# Designing a nanobody against a YcfA family protein

The target, a bacterial YcfA family protein: MSKTYFAGLDKNVITTYSYKMTKREKLLSRAKNNPKDLTFDEFQTLLRHAGWTFDHQKGSHQIWYSPNRRRLPVQPGKNGKAKGYQVEQFLVALMEETDGET

The starting nanobody, numbered sequentially along its chain: QVQLVESGGGLVQAGGSLRLSCAASGLTSILNVMGWFRQAPGKEREFVAAILVLIGTRYADSVKGRFTISRDNSKNTQYLQMNSLKPEDTAVYYCAASKTFSPRREGKYDYWGQGTQVTVSS

Predicted complex (target, then binder):
């Protein structure tokens, strides 16, 4: 919900939360805000941060699995970039797993 | 590693409120989910609530509208505000944390606290 307020409704207090986002949190935030912004190396790192595992490579495609065994093929795009639509596919899968029943 | 310590449990009247805290320490930067589970005597441990890094919160249906999970990132501490408590909420409450984004499955949680007793009297 909310942090204990220093100044209640002060907008500067809200924007001055002292918590510094980690490098891994910044990466997830970048992917959510602009899926086309990631390099392929960054996308692989994002997958690992979320607990996904690399399974094997077939040609230019890497096959990754979620902690719940959802398969995602990924491949490098141009100039070392990730393909934005594959980052989007990952984000959709991530959200589906956060909402899943067990 | 990661250590989780719960506090704030106790005895409260039905209709009352209680706030649980879970302080996390150690290598907490790898955690994507922090959550609460509870176990009543003779029952299986069940999901209560979770907060996911940059995604949001999730609640068991039985506590929606009554319980609120929150986090103070500057203190590596999460809170479970429990309002409108019922005798059925009586349980040991466990804080847990996961390196995945799977908030509802207890088997996906990597770190667990010792538990704190909540008792709701009629």

All structures and binding effects here are computed rather than measured, and may be mistaken.

## F101I

How does predicted affinity change with F101I?

It falls sharply. In the parent, the best design so far, CDR3 residue Phe101 packs against the target's Leu28, Ala50 and Leu94. Isoleucine yields no reliable pose, perhaps because it cannot fill this nonpolar patch as a flat ring does.

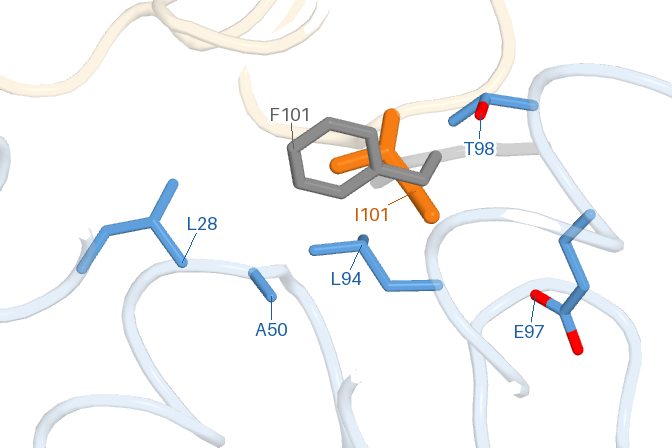
F101I near target Leu28, Ala50 and Leu94, with the old side chain gray, the new one orange and target residues blue. Only one of the repeated predictions is pictured each time, with dashes for its possible hydrogen bonds; the discussion ignores those that don't recur across predictions.

## F101V

Is the F101V variant expected to bind the target worse?

Yes, much worse. Valine is smaller still than isoleucine, and again the complex cannot be modelled with confidence. Hydrophobicity alone seems insufficient at binder position 101.

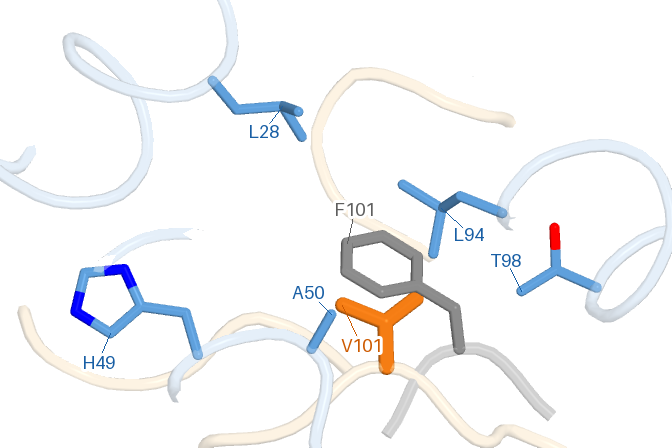
F101V near target Leu28, Ala50 and Leu94.

## I55F

Does I55F leave the target bound more firmly in the model?

Yes, more firmly. Ile55 in CDR2 touches the target's Met95, whereas phenylalanine also reaches Leu94 and Thr98, plausibly covering more of that helix. The pose shifts, bringing binder Ile30 against target His49 and binder Phe101 against target Glu97, with a backbone hydrogen bond. This variant becomes the parent.

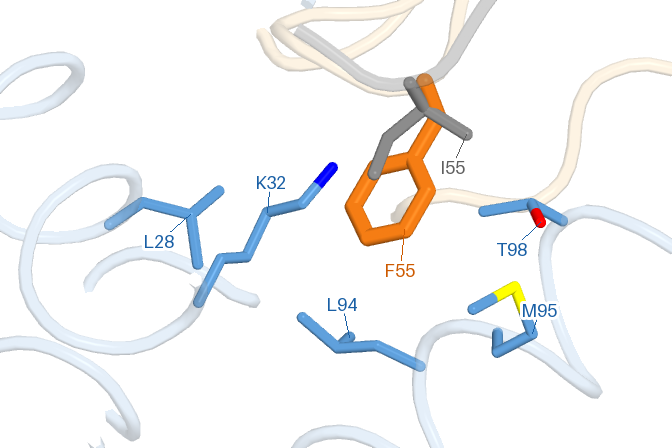
I55F near target Leu94, Met95 and Thr98.

## V53Y

Is the V53Y variant predicted to bind less well than the parent?

Yes, far less well. Val53 in CDR2 rests on the target's Arg24 and Glu25. Tyrosine keeps those contacts, reaches Leu28 and hydrogen-bonds to the Glu25 backbone. These gains do not explain the loss, though the shifted pose may mean the ring is hard to accommodate.

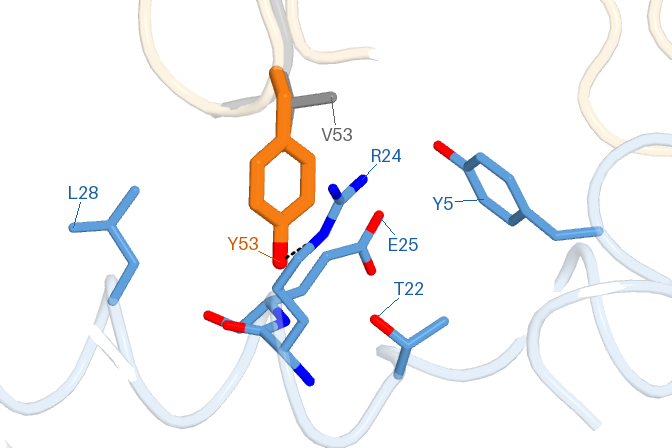
V53Y near target Arg24, Glu25 and Leu28, with the old binder laid onto the new pose.

## S102R

What does S102R do to predicted affinity?

It drops steeply. Ser102 in CDR3 only grazes the target's Glu97. Arginine packs against that residue and hydrogen-bonds to target Asn68 and the backbones of Glu97 and Thr102. However, the binder moves: its Ile30 leaves target Arg24 and His49, and its Ser29 replaces Leu31 in bonding to Arg24. The local gains may come at CDR1's expense.

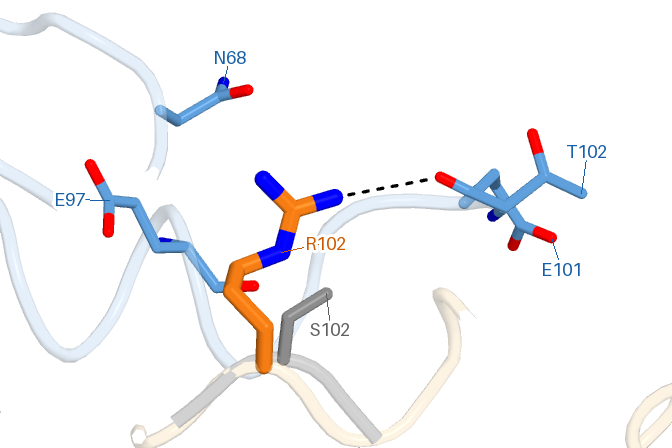
S102R near target Asn68, Glu97 and Thr102.

## N32Y+L54P+F101Y

Should we expect N32Y+L54P+F101Y to bind worse?

Yes, much worse, with no dependable pose. In the parent, Asn32 in CDR1 hydrogen-bonds to target Arg24 and the His49 backbone. Leu54 in CDR2 lies against target Glu25, Leu28 and Ser29, and its backbone bonds to Lys32. Tyrosine could crowd the first site, proline could distort the second, and a hydroxyl on the binder's Phe101 ring could be awkward to bury. This round cannot separate those effects.

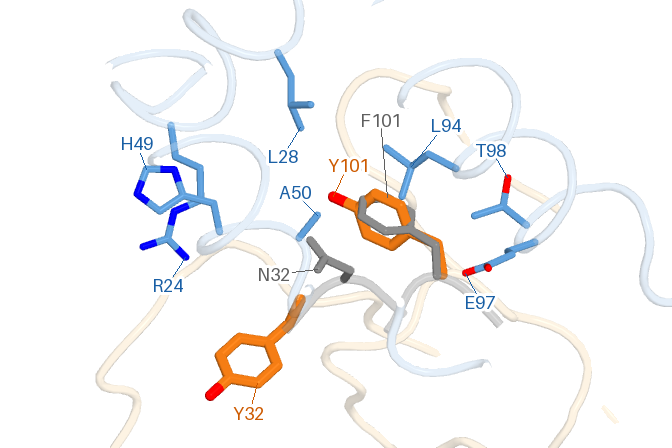
F101Y and N32Y near target Arg24, His49, Ala50 and Leu94.

## L52I+R58K+P103K

Would L52I+R58K+P103K give a firmer predicted hold on the target?

No, a far weaker one, and no credible pose emerges. The parent's Leu52 and Arg58 in CDR2 and Pro103 in CDR3 all meet target Thr98, and Arg58 also forms a salt bridge with target Asp99. Reshaping them together may disrupt the fit on this helix, but no single substitution can be blamed.

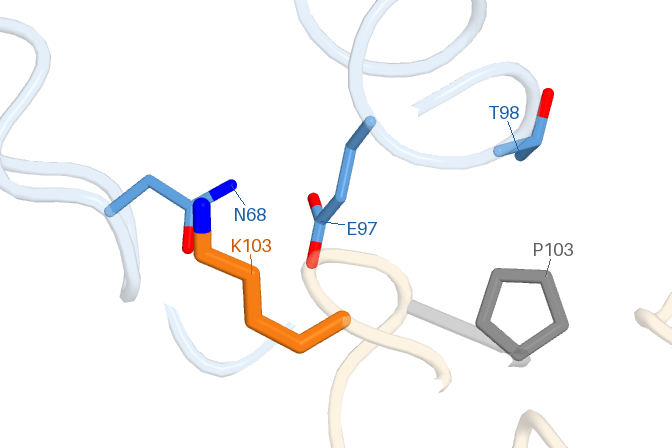
P103K near target Asn68, Glu97 and Thr98, with the variant laid onto the earlier design's pose.

## F55D

Does the F55D variant bind less well than the parent in the model?

Yes, far less well. The binder's Phe55 covers target Leu94, Met95 and Thr98, while aspartate leaves the pose uncertain. A short, charged side chain probably loses that packing and is costly to strip of water.

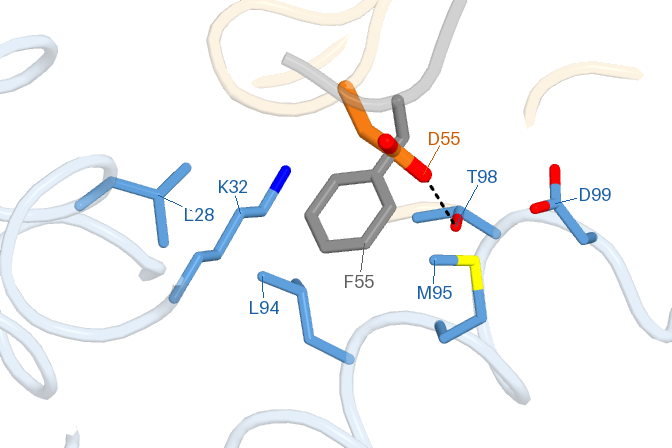
F55D near target Leu94, Met95 and Thr98.

## L54F+F55W+R105G

Which way does predicted affinity move with L54F+F55W+R105G?

It goes down a long way, and the binder finds no convincing placement. Larger rings at CDR2 positions 54 and 55 might overfill the space by target Leu28 and Met95. Glycine also removes the side chain of Arg105, a CDR3 residue that hydrogen-bonds to target Asn68. Their separate effects are unknown.

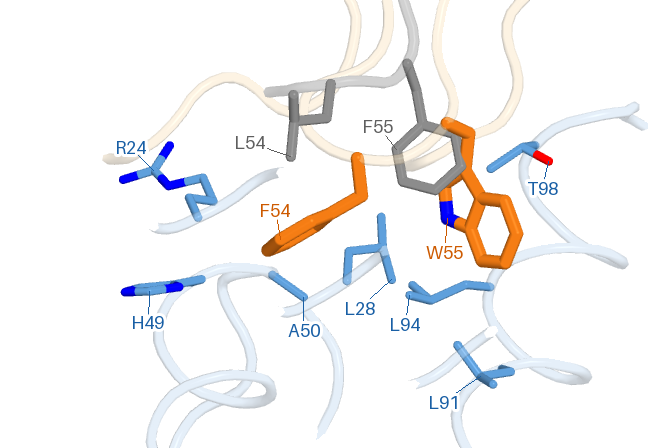
L54F and F55W near target Leu28, Leu94 and Thr98.

## T100L

Is the T100L variant going to bind worse, according to the prediction?

No, better. Like threonine, leucine at CDR3 position 100 packs against the target's Pro67, but its larger, nonpolar side chain may suit that ring better. As the pose adjusts, binder Phe55 reaches target Leu28. Binder Ile30 gives up packing on target Arg24 and His49, while the Ser29 and Ile30 backbones take over from Leu31 in bonding to Arg24. T100L joins I55F in the parent.

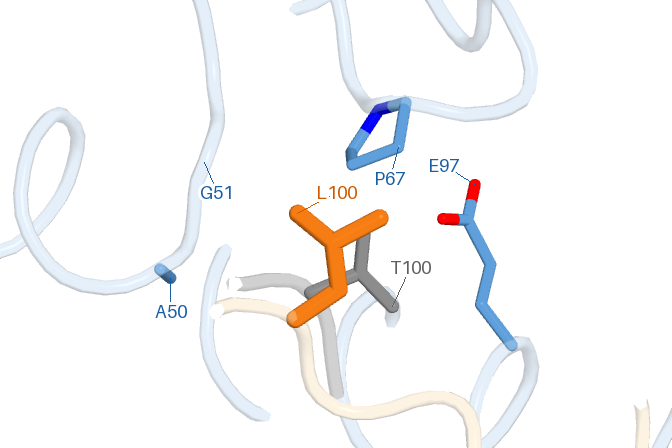
T100L near target Gly51 and Pro67.

## L100M

Is the target predicted to be held more firmly after L100M?

No, much less firmly. Methionine still touches target Pro67, but the pose changes. Target Thr98 loses its hydrogen bond with the binder's Phe101 backbone and gains contacts with binder Leu52 and Arg58. This exchange does not clearly explain the drop; leucine's branched shape may simply fit better than a flexible chain.

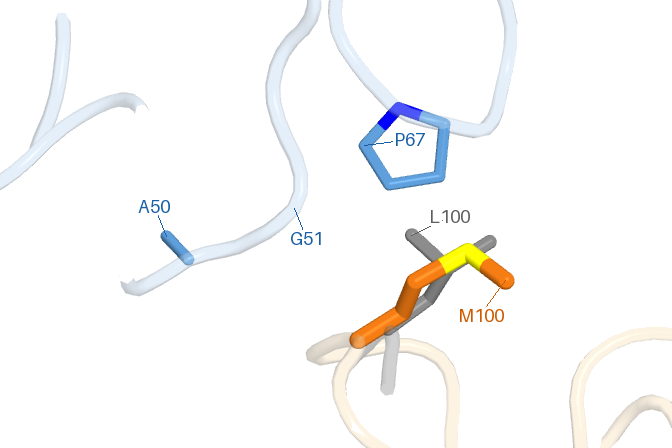
L100M near target Ala50, Gly51 and Pro67.

## R105H

Is R105H expected to bind less well than the parent?

Yes, less well. The binder's Arg105 hydrogen-bonds to target Asn68 and packs against target Glu101, whereas histidine merely brushes Glu101. Binder Lys108 picks up Asn68 in the shifted pose, apparently without making up for the weaker contact with Glu101.

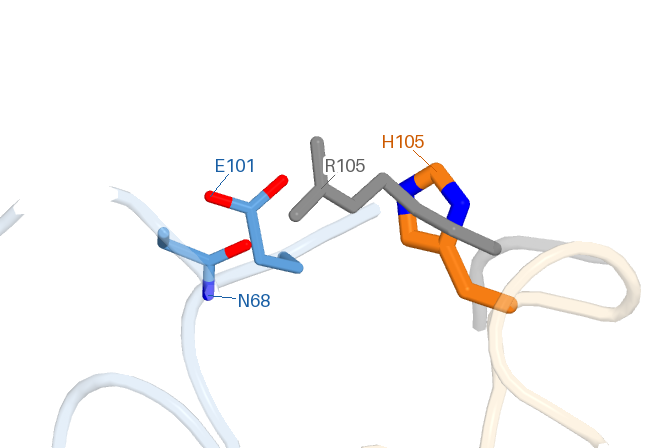
R105H near target Asn68 and Glu101.

## Y59T+P103G+R105A

What happens to predicted affinity with Y59T+P103G+R105A?

It rises. CDR2 position 59 has no stable target contact before or after. In CDR3, Gly103 gives up proline's packing on target Thr98, and Ala105 gives up arginine's bond to target Asn68. Both now hydrogen-bond through their backbones to target Glu101, which Ala105 also packs against, so smaller residues may let the loop settle around this glutamate.

The pose shifts too. Binder Arg104 meets target Thr102, and binder Lys108 bonds to target Asn68. The binder's Phe101 trades target Leu28 and Thr98 for Met95, and its Ile30 loses the bond to target Arg24. No substitution can be credited alone, and all three enter the parent.

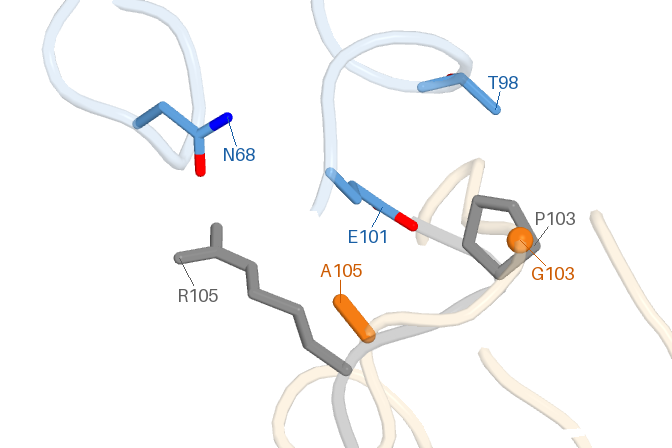
R105A and P103G near target Asn68, Thr98 and Glu101.

## F101M

Is the F101M variant predicted to bind worse?

Yes, much worse. The binder's Phe101 now sits against target Ala50, Leu94 and Met95, and methionine gives no trustworthy pose. It is nearly as large but lacks the rigid, flat face that this patch seems to need.

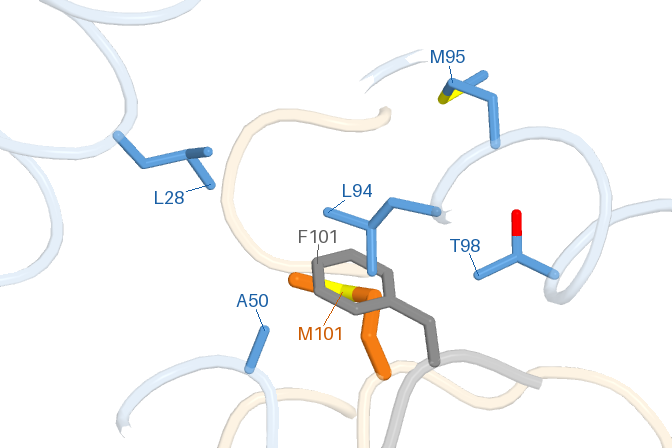
F101M near target Ala50, Leu94 and Met95.

## F101L

Does F101L tighten the modelled hold on the target?

No, it loosens it greatly, leaving the binder's placement unresolved. Leucine branches at the same carbon as phenylalanine, yet fares like isoleucine, valine and methionine. Together they suggest that the aromatic ring itself matters.

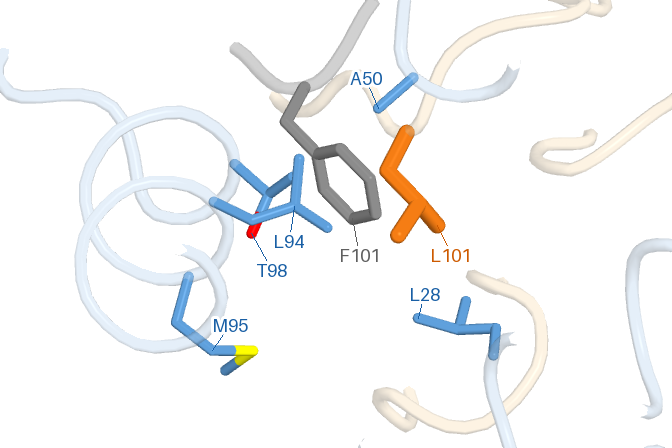
F101L near target Ala50, Leu94 and Met95.

## L100G

Does L100G bind less well than the parent, as computed?

Yes, far less well. The binder's Leu100 packs against target Gly51 and Pro67, and with glycine no well-defined complex is found. Removing the side chain probably empties that space and may loosen CDR3 next to its Phe101.

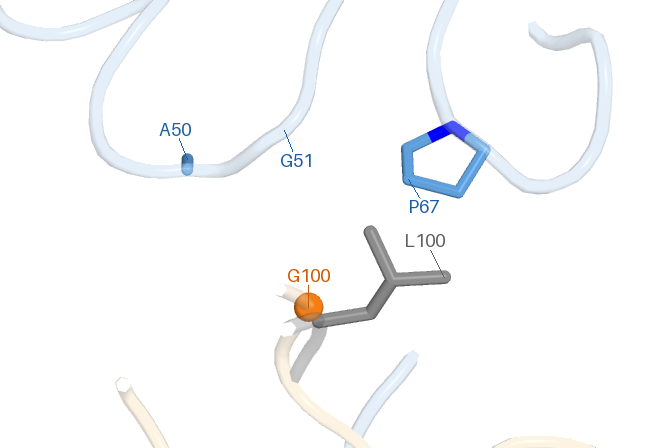
L100G near target Gly51 and Pro67.

## R58K

How does R58K affect predicted affinity?

It falls sharply. Lysine retains binder Arg58's salt bridge to target Asp99 and adds packing on Thr98, while binder Leu52 gains target Thr98 and binder Phe55 gains target Leu94. But the binder's Ser29, Phe101 and Ser102 lose contacts with target Arg24, Met95 and Glu101, respectively. Charge alone seems insufficient; arginine's reach and flat tip may help seat the rest of the interface.

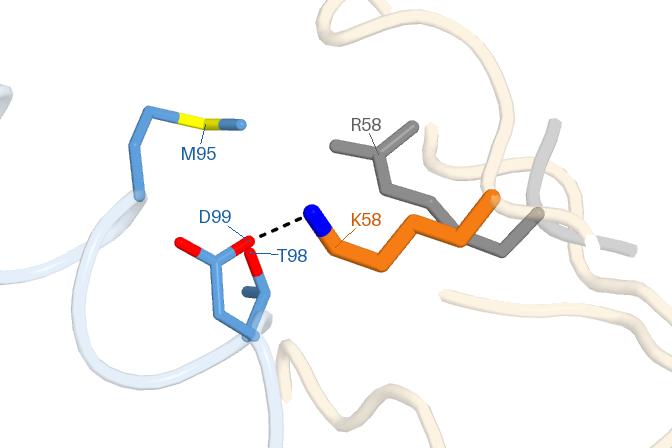
R58K near target Thr98 and Asp99.

## What this target wants from a binder

The best design carries I55F+Y59T+T100L+P103G+R105A. It has a confidently modelled interface and is predicted to bind far better than the starting nanobody.

Its sequence: QVQLVESGGGLVQAGGSLRLSCAASGLTSILNVMGWFRQAPGKEREFVAAILVLFGTRTADSVKGRFTISRDNSKNTQYLQMNSLKPEDTAVYYCAASKLFSGRAEGKYDYWGQGTQVTVSS

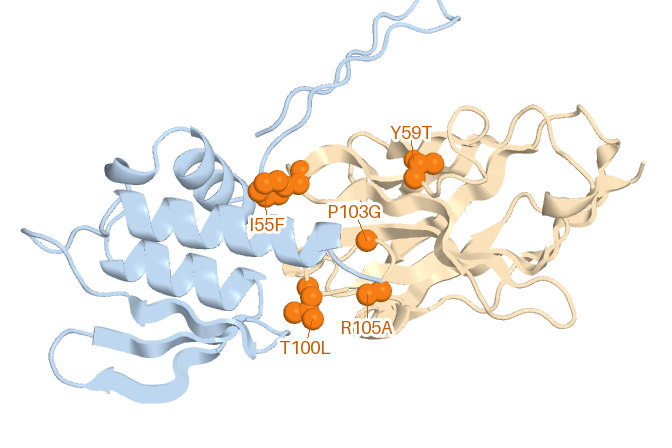
The whole final complex, with the target pale blue, the binder pale orange and side chains that differ from the start as orange spheres.

The predictions favor a nonpolar core on the target's helices: binder Phe101 against Ala50, Leu94 and Met95, and binder Phe55 against Leu28, Lys32 and Met95. Beside these, binder Leu54 rests on target Glu25, Leu28 and Ser29, though it is never varied alone. Leucine is the preferred residue tried at binder position 100, facing target Gly51 and Pro67.

Around that core, they favor binder Arg58 paired with target Asp99, and a CDR3 whose backbone at positions 103 to 105 bonds to target Glu101. Glycine at 103 and alanine at 105 suit this arrangement, with support only as a set alongside Thr59. The binder's Ser29, Asn32, Lys75 and Lys108 add polar links to target Arg24, His49, Glu25 and Asn68, respectively.

In the binder, the predictions argue against aliphatic replacements for Phe101, aspartate at 55, methionine or glycine at 100, lysine at 58 and histidine at 105. They also disfavor tyrosine at 53 and arginine at 102, bulky residues that add contacts yet lower predicted affinity.